Designing a minibinder against an actinomycete SGNH/GDSL hydrolase

A tryptophan in a leucine-rich helical stretch was the most distinctive residue of the site on this target, an SGNH/GDSL hydrolase family protein from Actinomycetes. Beside it lay loops bearing arginine, methionine and proline. All structures and outcomes here were computed, with a predicted interface score rather than an experiment settling each comparison.

Target sequence: MRYVALGDSFTEGVGDPAPGGGLRGWADLVAAGLAAGRDEPVHYANLAIRGRLIDQIVDQQLPAALALEPAPTVMTFNGGGNDMMRAGWDTGHVVDLCLRVVAATADAGVSLIMLSGPDPTARLPRGRVFADRADAMMAALHDLGERHDHVTFVHNYGDAEMRRAAYWSPDRLHLNPLGHSRVAARVLTAMGVPTDLPRDDAPDPSAPGVLGEARYVATYVLPWLARRLTGRSSGDGREPKHPGWVEVPRASSL

Starting binder: SVSEENLEIVAEFIASMFGLDDEDKEDVLEQVKSMAEDSGDDMEKFLKNLLKLLFKLIKKYYR

Computed backbone of the complex, before any changes:
């Protein structure tokens, strides 16, 4: 099996530091889960880069993934989360890009798992613009697995449990290690792969006081706004975690 | 200098963060535009004033 992951910070694993440095994330955990149930090695690539817009993922990561040697057998795709808070959003354009991934993977004989991101609105203040765009995207995409035999859709946006604070990093935008573990478990289950990945109930953290909220804004919100105001992206100059195939250890529960 | 489009995105984000109605959102947009004009090319001054606005909104709308 050759598994390639495409996406942005969600798929790169932001919020889930690896024990030896770098990032783990749900895609690493999926790769490990696939390897644990097999007699032959699993090969894994992860082309995700934080901050990428869906056009960049489809125009740059998709052809790079399909050009890997040997060719991928399974792909996970996620995108559009960074786009939802930008001017110039067009639901039809975003859906067309997702459908291009569906068509390209069908033509290449690649099994596709398409994921929505988890719903951050319980962690961030409510936003009609974000919610309207996310709802429109989900309305168009949620049934792709019913329409295409090679496609599985993992609807993380609709998972009410993942809205709890227990699954989110302090930035309230990215999942923490437990949140990434839950996503990986949902993907493996959707692939028909048994998994014992932790979904332990942790208590929600205490609500911040006024000072805690002020610290959150200064630490996370203001730097994010500064990047938006200057046209910068957190992904500028970054390379993929795994631009080519790596062999997944069969007992890699790192 | 910060573009008008980026100022509108920032005001939309702030309005979303605090659940502001259309009237209060427009007030935030006008304040953010005024900060940008006052700061000119001095991004650090603009961000300091933006942070002050955010703290004021936290005190007003914290729950």
């Amino acid at each position: 099996m050759r598994y390639v992951a495409l996406g942005d910070s969600f798929t790169e694993g932001v919020g889930d530091p690896a024990p030896g440095g770098g990032l783990r994330g749900w895609a690493d955990l999926v790769a490990a889960g696939l390897a644990a149930g097999r007699d032959e090695p699993v090969h894994y690539a992860n082309l995700a880069i934080r901050g990428r817009l869906i056009d960049q993922i489809v125009d740059q990561q998709l052809p790079a993934a399909l050009a890997l040697e040997p060719a991928p057998t399974v792909m996970t795709f996620n995108g559009g989360g960074n786009d939802m808070m930008r001017a110039g959003w067009d639901t039809g354009h975003v859906v067309d890009l997702c459908l291009r991934v569906v068509a390209a993977t069908a033509d290449a004989g690649v099994s596709l798992i398409m994921l929505s991101g988890p719903d951050p609105t319980a962690r961030l203040p409510r936003g009609r613009v974000f919610a309207d765009r996310a709802d429109a995207m989900m309305a168009a995409l949620h049934d792709l697995g019913e329409r295409h035999d090679h496609v599985t859709f993992v609807h993380n946006y609709g998972d009410a449990e993942m809205r709890r604070a227990a699954y989110w990093s302090p930035d309230r935008l990215h999942l923490n290690p437990l949140g990434h573990s839950r996503v990986a478990a949902r993907v493996l289950t959707a692939m028909g792969v048994p998994t014992d990945l932790p979904r332990d109930d942790a208590p929600d953290p205490s609500a911040p006081g006024v000072l805690g909220e002020a610290r959150y804004v200064a630490t996370y919100v203001l730097p994010w706004l500064a990047r938006r105001l200057t046209g910068r992206s957190s992904g500028d100059g970054r390379e993929p975690k795994h631009p080519g195939w790596v062999e997944v250890p069969r007992a890699s529960s790192l | 200098s910060v573009s008008e489009e980026n100022l509108e995105i920032v005001a939309e984000f702030i309005a979303s963060m605090f659940g502001l109605d259309d009237e209060d959102k427009e007030d935030v947009l006008e304040q953010v535009k005024s900060m940008a004009e006052d700061s000119g090319d001095d991004m650090e001054k603009f961000l300091k004033n933006l942070l002050k606005l955010l703290f004021k909104l936290i005190k007003k709308y914290y729950r």

The 63-residue binder met the site mainly with its first and third helices. All mutations were in the binder, and residues numbered above 63 belong to the target. Each step was made from, and compared with, the best design so far, called the current lead.

The first step combined Phe13Tyr in helix 1 with Phe46Asn in helix 3, and the modelled interface deteriorated sharply. Phe13 had rested on the target's Trp224 and Leu225; tyrosine kept Trp224 and reached Met85 but left Leu225. Asn46 gave up the contact with Leu229, and the binder shifted. Both mutations brought polar groups to a greasy surface, a likely cost that new hydrogen bonds from Asn6 did not repay.

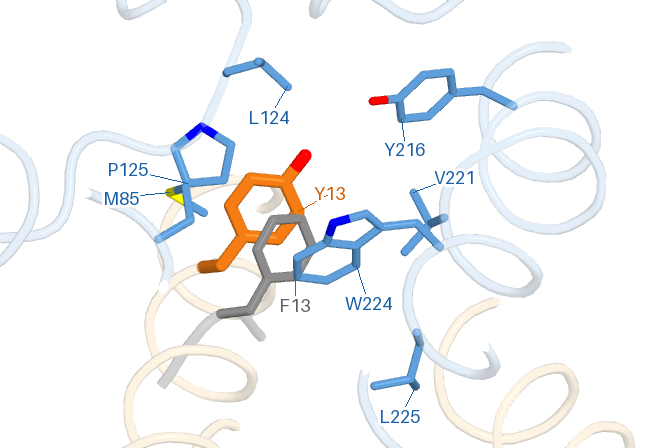
Phe13Tyr near Met85, Trp224 and Leu225, with the old side chain gray, the new one orange and target residues blue. Here and below, any dashes link polar atoms that lie close in one sampled model; only those that persist from model to model count as bonds in the text.

Ile9Leu in helix 1 and Leu47Ala in helix 3 were predicted to impair binding severely. The original side chains had touched the target's Ala87 and Ala226, respectively, but the variant could not be placed with confidence. Shortening Leu47 may have removed hydrophobic support, though the two effects could not be separated.

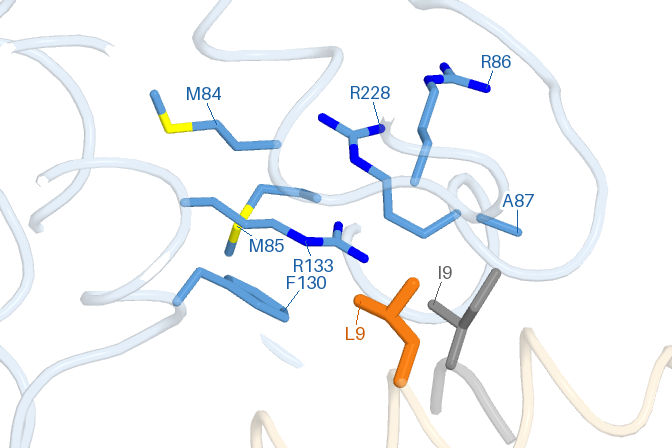
Ile9Leu beside the target's Met85, Arg86, Ala87 and Arg228.

With Leu51Arg in helix 3 and Tyr62Ala in the tail, the modelled interaction got much weaker. Leu51 had covered the target's Ala218 and Leu222, whereas arginine kept only Leu222 and put a charge against nonpolar surface. Alanine lost both the tyrosine's hydrogen bond to the Pro208 backbone and its packing along Gly209, Val210 and Glu213. The starting design remained the current lead.

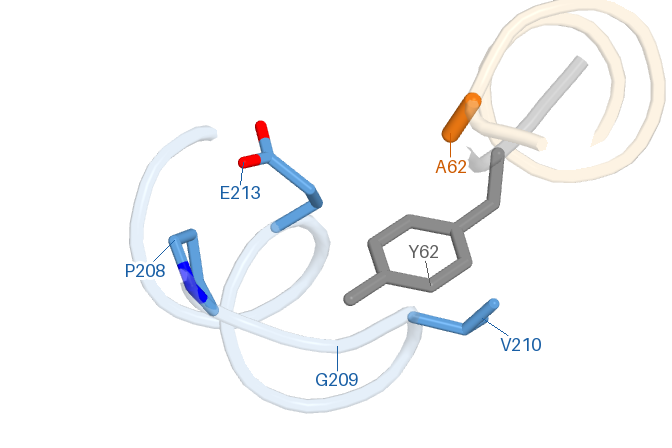
Tyr62Ala with the target's Pro208, Gly209, Val210 and Glu213.

The next step paired Glu12Phe in helix 1 with Phe55Leu in helix 3. The modelled interface improved, and this became the current lead. Glu12 had only grazed the target's Val129, but phenylalanine spread across Met85, Arg86, Ala87 and Arg133. Arginine can accommodate an aromatic ring along its aliphatic stem and flat charged end, which may explain the fit. Leu55 touched Ala214 just as its predecessor had.

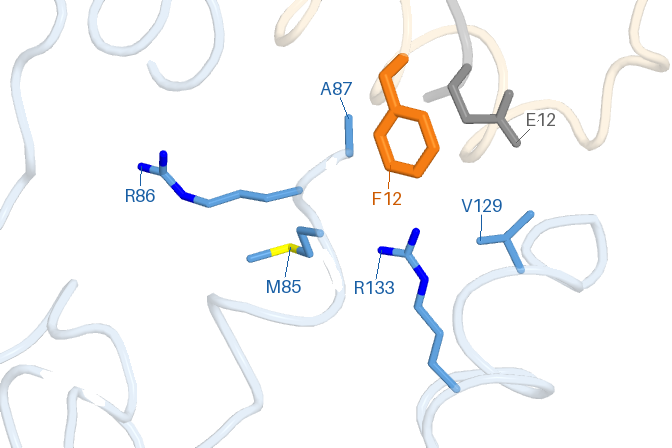
Phe12 from the Glu12Phe mutation among the target's Met85, Arg86, Ala87, Val129 and Arg133.

Phe13Gln and Met17Tyr, both in helix 1, gave a design far inferior by the score. In the current lead, Phe13 nestled among the target's Met85, Phe130, Trp224 and Leu225. Glutamine hydrogen-bonded to the Met85 backbone but lost Phe130, plausibly a poor trade in so hydrophobic a pocket. Position 17 exchanged Val221 for Leu124, Pro125, Tyr216, Val217 and a hydrogen bond to Glu213.

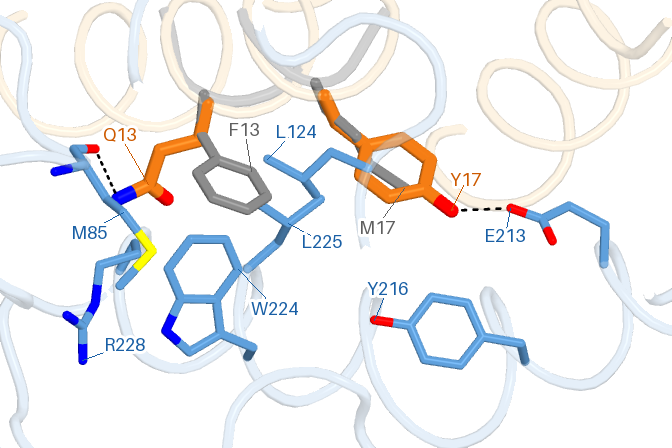
Met17Tyr and Phe13Gln with the target's Met85, Leu124, Glu213, Tyr216, Trp224 and Leu225.

Ile9Glu in helix 1, together with Tyr62His in the tail, was predicted to improve binding, and both were carried forward. Ile9 had been lying against the target's Arg228; glutamate instead met Arg86 and Ala87 and hydrogen-bonded to the Ala87 backbone. A polar side chain seemed suited to this loop, where backbone groups were available. Position 62 moved from Glu213 to Val210, and Phe12 gained Val129, so the credit could not be assigned to one mutation.

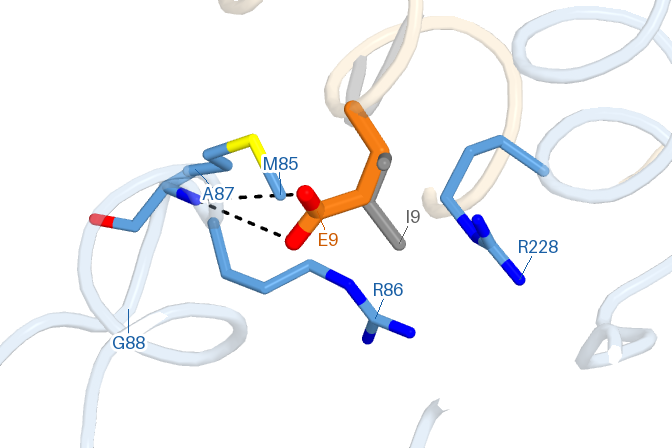
Ile9Glu beside the target's Arg86, Ala87, Gly88 and Arg228.

Two reversions, Phe12Glu and Leu55Phe, made the modelled interaction weaker. Glu12 held none of the ring's contacts on the target, from Met85 to Arg133, and the binder's Glu9 no longer packed against Arg86 or Ala87. Position 55 still touched Ala214, which pointed to the missing ring at position 12 as the likelier cause.

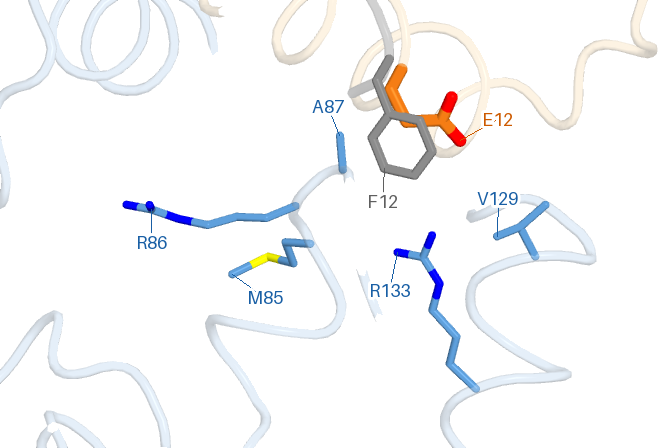
Phe12Glu with the target's Met85, Arg86, Ala87, Val129 and Arg133.

Val10Arg in helix 1 came with Gly19Tyr in the following loop, and the modelled interface deteriorated greatly. Val10 had sat against the target's Leu225, Arg228 and Leu229, an unpromising place for a long cation. Gly19 had shared a backbone hydrogen bond with Arg126, and tyrosine might have crowded that approach. These remained conjectures, since no reliable binding arrangement emerged.

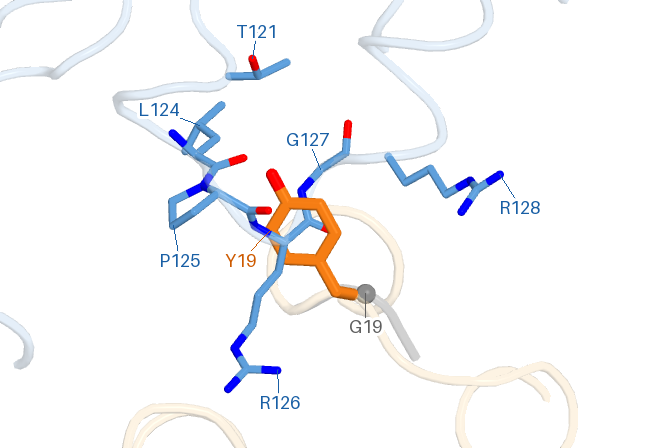
Gly19Tyr, with the variant laid onto the earlier design's pose, near the target's Pro125, Arg126 and Gly127.

Glu9Gln in helix 1 and Arg63Met at the C-terminus left the score essentially unchanged, and the current lead stood. Glutamine reproduced the packing on the target's Arg86 and Ala87 and the backbone hydrogen bond, suggesting that a negative charge was dispensable here. Methionine left Pro125, which Arg63 had touched, and merely brushed Arg172, Glu213 and Tyr216.

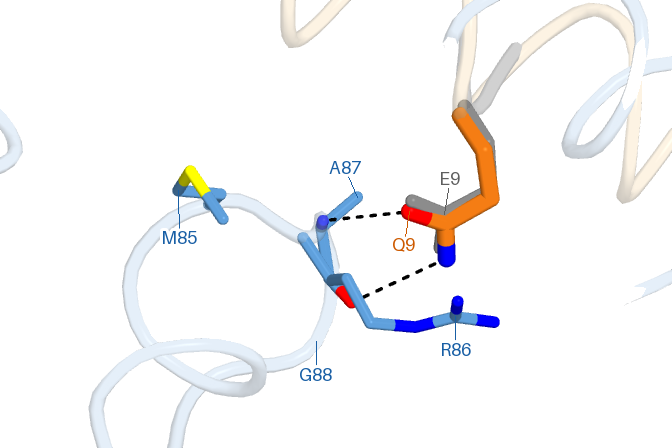
Glu9Gln beside the target's Met85, Arg86, Ala87 and Gly88.

When Ser3Pro near the N-terminus was combined with Met17Tyr, the modelled interaction got stronger, giving a new current lead. Tyr17 lay on the target's Pro125, whereas methionine had touched Val221; aromatic rings often stack well on proline. Position 3 had no lasting target contact before or after, though proline might have steadied the start of helix 1. Gly19 lost its hydrogen bond to Arg126, and the contacts alone did not fully explain the gain.

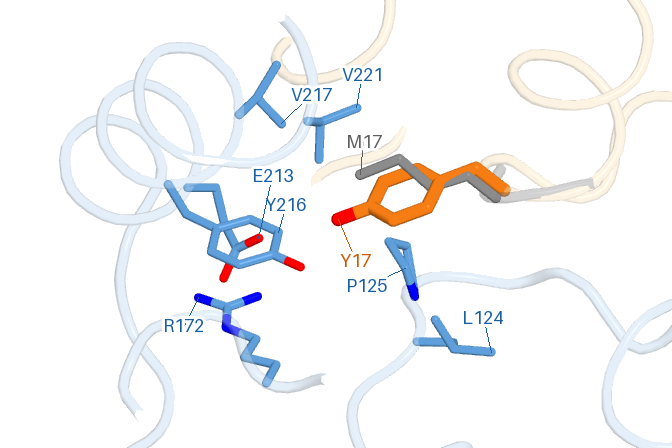
Met17Tyr near the target's Leu124, Pro125, Glu213, Tyr216 and Val221.

Val2Ile in the N-terminal loop, paired with Phe13Gln, was predicted to impair binding greatly. Position 2 stayed on the target's Leu229. Gln13 hydrogen-bonded to the Met85 backbone and touched Trp224 and Arg228, but surrendered Phe130 and Leu225. The binder's Val10 also left Leu225, as though the ring had been seating the surrounding helix.

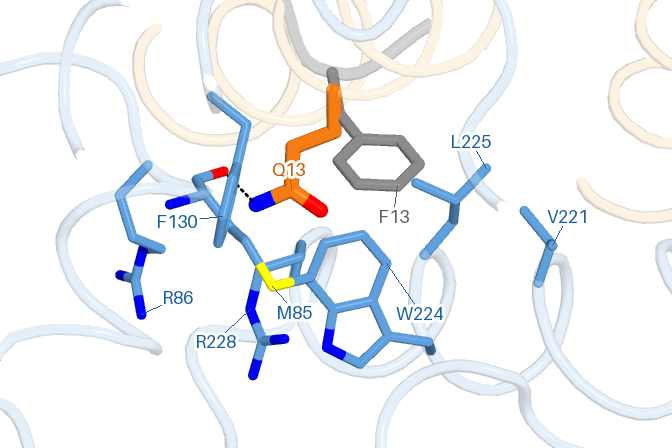
Phe13Gln among the target's Met85, Phe130, Trp224, Leu225 and Arg228.

Phe13Gln with Leu55Phe was inferior by the score. Position 55 kept the target's Ala214, while Gln13 touched Trp224 and Arg228 and lost Met85, Phe130 and Leu225. The binder's Ser16 also lost Phe130. A new hydrogen bond from Tyr17 to Glu213 apparently could not compensate for the thinner hydrophobic packing.

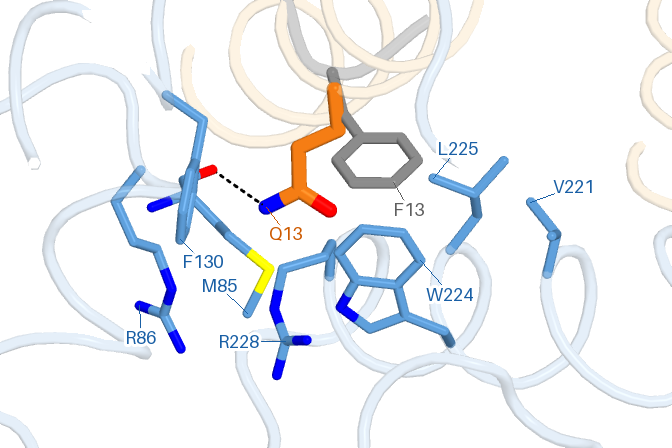
Phe13Gln with the target's Met85, Phe130, Val221, Trp224 and Leu225.

Val2Ile and Leu55Phe together made little difference to the modelled interface, and were not kept. They preserved their respective contacts with the target's Leu229 and Ala214, although the binder's Leu54 lost Leu225. Their joint neutrality implicated Phe13Gln in the two preceding losses.

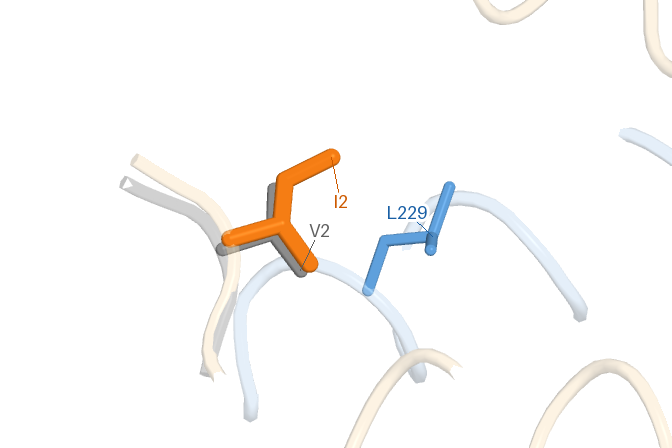
Val2Ile next to the target's Leu229.

With Val10Ala and Phe13Gln, the modelled interaction became far weaker. Alanine still touched the target's Leu229 but no longer met Leu225, and glutamine again traded the ring's packing on Phe130 and Leu225 for a hydrogen bond to the Met85 backbone. Both positions thus withdrew from the same leucine, though Val10 had also left it in earlier Gln13 variants.

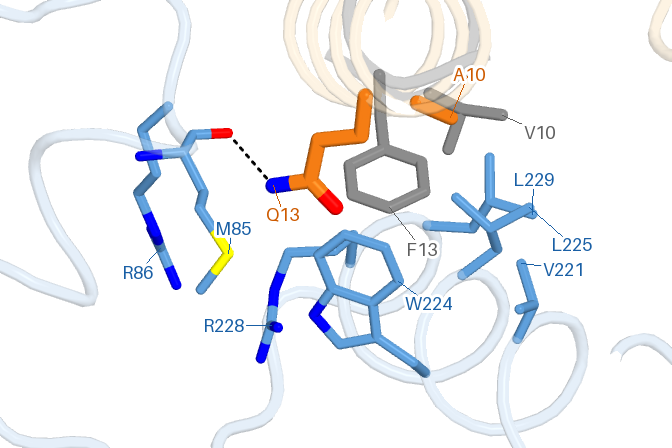
Phe13Gln and Val10Ala near the target's Met85, Trp224, Leu225 and Leu229.

The modelled interface deteriorated with Phe12Tyr in helix 1 and Ile58Val in helix 3. Tyrosine kept the target's Arg86 and Ala87 and hydrogen-bonded to Arg133, but lost its packing on that arginine and on Val129. Val58 retained Glu213 and Val217 with a smaller side chain. Either a displaced ring or looser filling at position 58 could have been responsible.

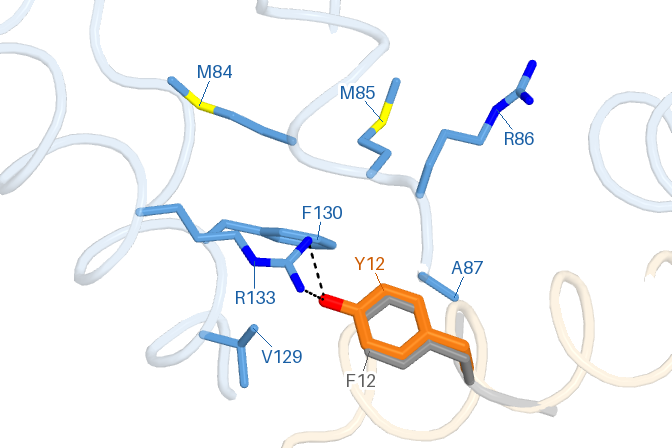
Phe12Tyr among the target's Arg86, Ala87, Val129 and Arg133.

Glu9Ser and Phe12His, both in helix 1, were predicted to impair binding severely. Serine kept the hydrogen bond to the target's Ala87 backbone but lost the packing on that residue. Histidine hydrogen-bonded to Arg133 and the Met84 backbone while leaving Ala87 and Val129. Again, added hydrogen bonds seemed a poor substitute for nonpolar coverage.

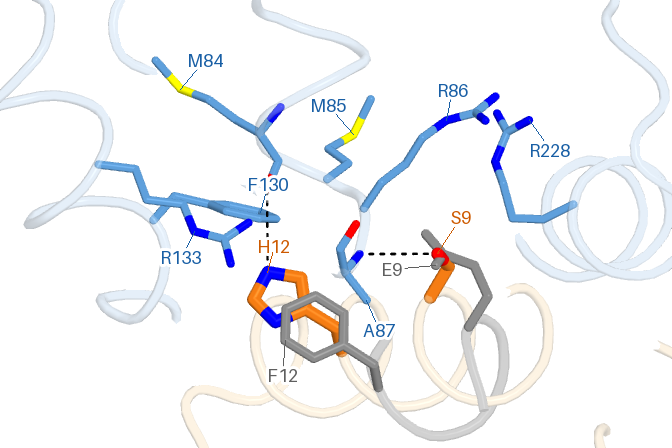
Phe12His and Glu9Ser with the target's Met84, Met85, Arg86, Ala87 and Arg133.

The best design overall was therefore the one reached at the tenth step, carrying Ser3Pro, Ile9Glu, Glu12Phe, Met17Tyr, Phe55Leu and Tyr62His. It was far superior to the start by the score, and its interface was predicted with confidence.

Final binder: SVPEENLEEVAFFIASYFGLDDEDKEDVLEQVKSMAEDSGDDMEKFLKNLLKLLLKLIKKYHR

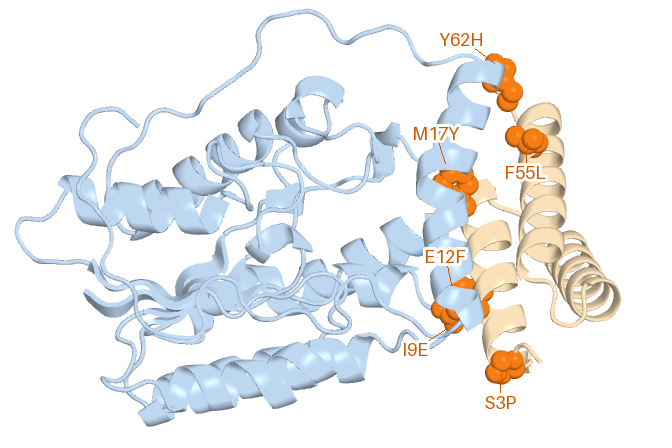
The whole final complex, with the target pale blue, the binder pale orange and side chains that differ from the start as orange spheres.

On this target, the predictions favored a pair of phenylalanines in binder helix 1: Phe13 among the target's Met85, Phe130, Trp224 and Leu225, and Phe12 across Arg86, Ala87, Val129 and Arg133. Around them, they favored glutamate or glutamine at position 9 to engage the Ala87 backbone, valine at 10 against Leu225 and Leu229, and tyrosine at 17 on Pro125, in company with Pro3. Helix 3 supplied a hydrophobic face through Phe46, Leu47, Leu50, Leu51, Leu54 and Ile58, with a histidine ring at 62 near the target's Val210. Positions 2 and 55 tolerated modest hydrophobic exchanges. Although mutations were always tested in pairs, the predictions argued against shrinking the nonpolar side chains, placing arginine against the target's leucines, or giving either helix 1 phenylalanine a polar replacement, even one that gained hydrogen bonds.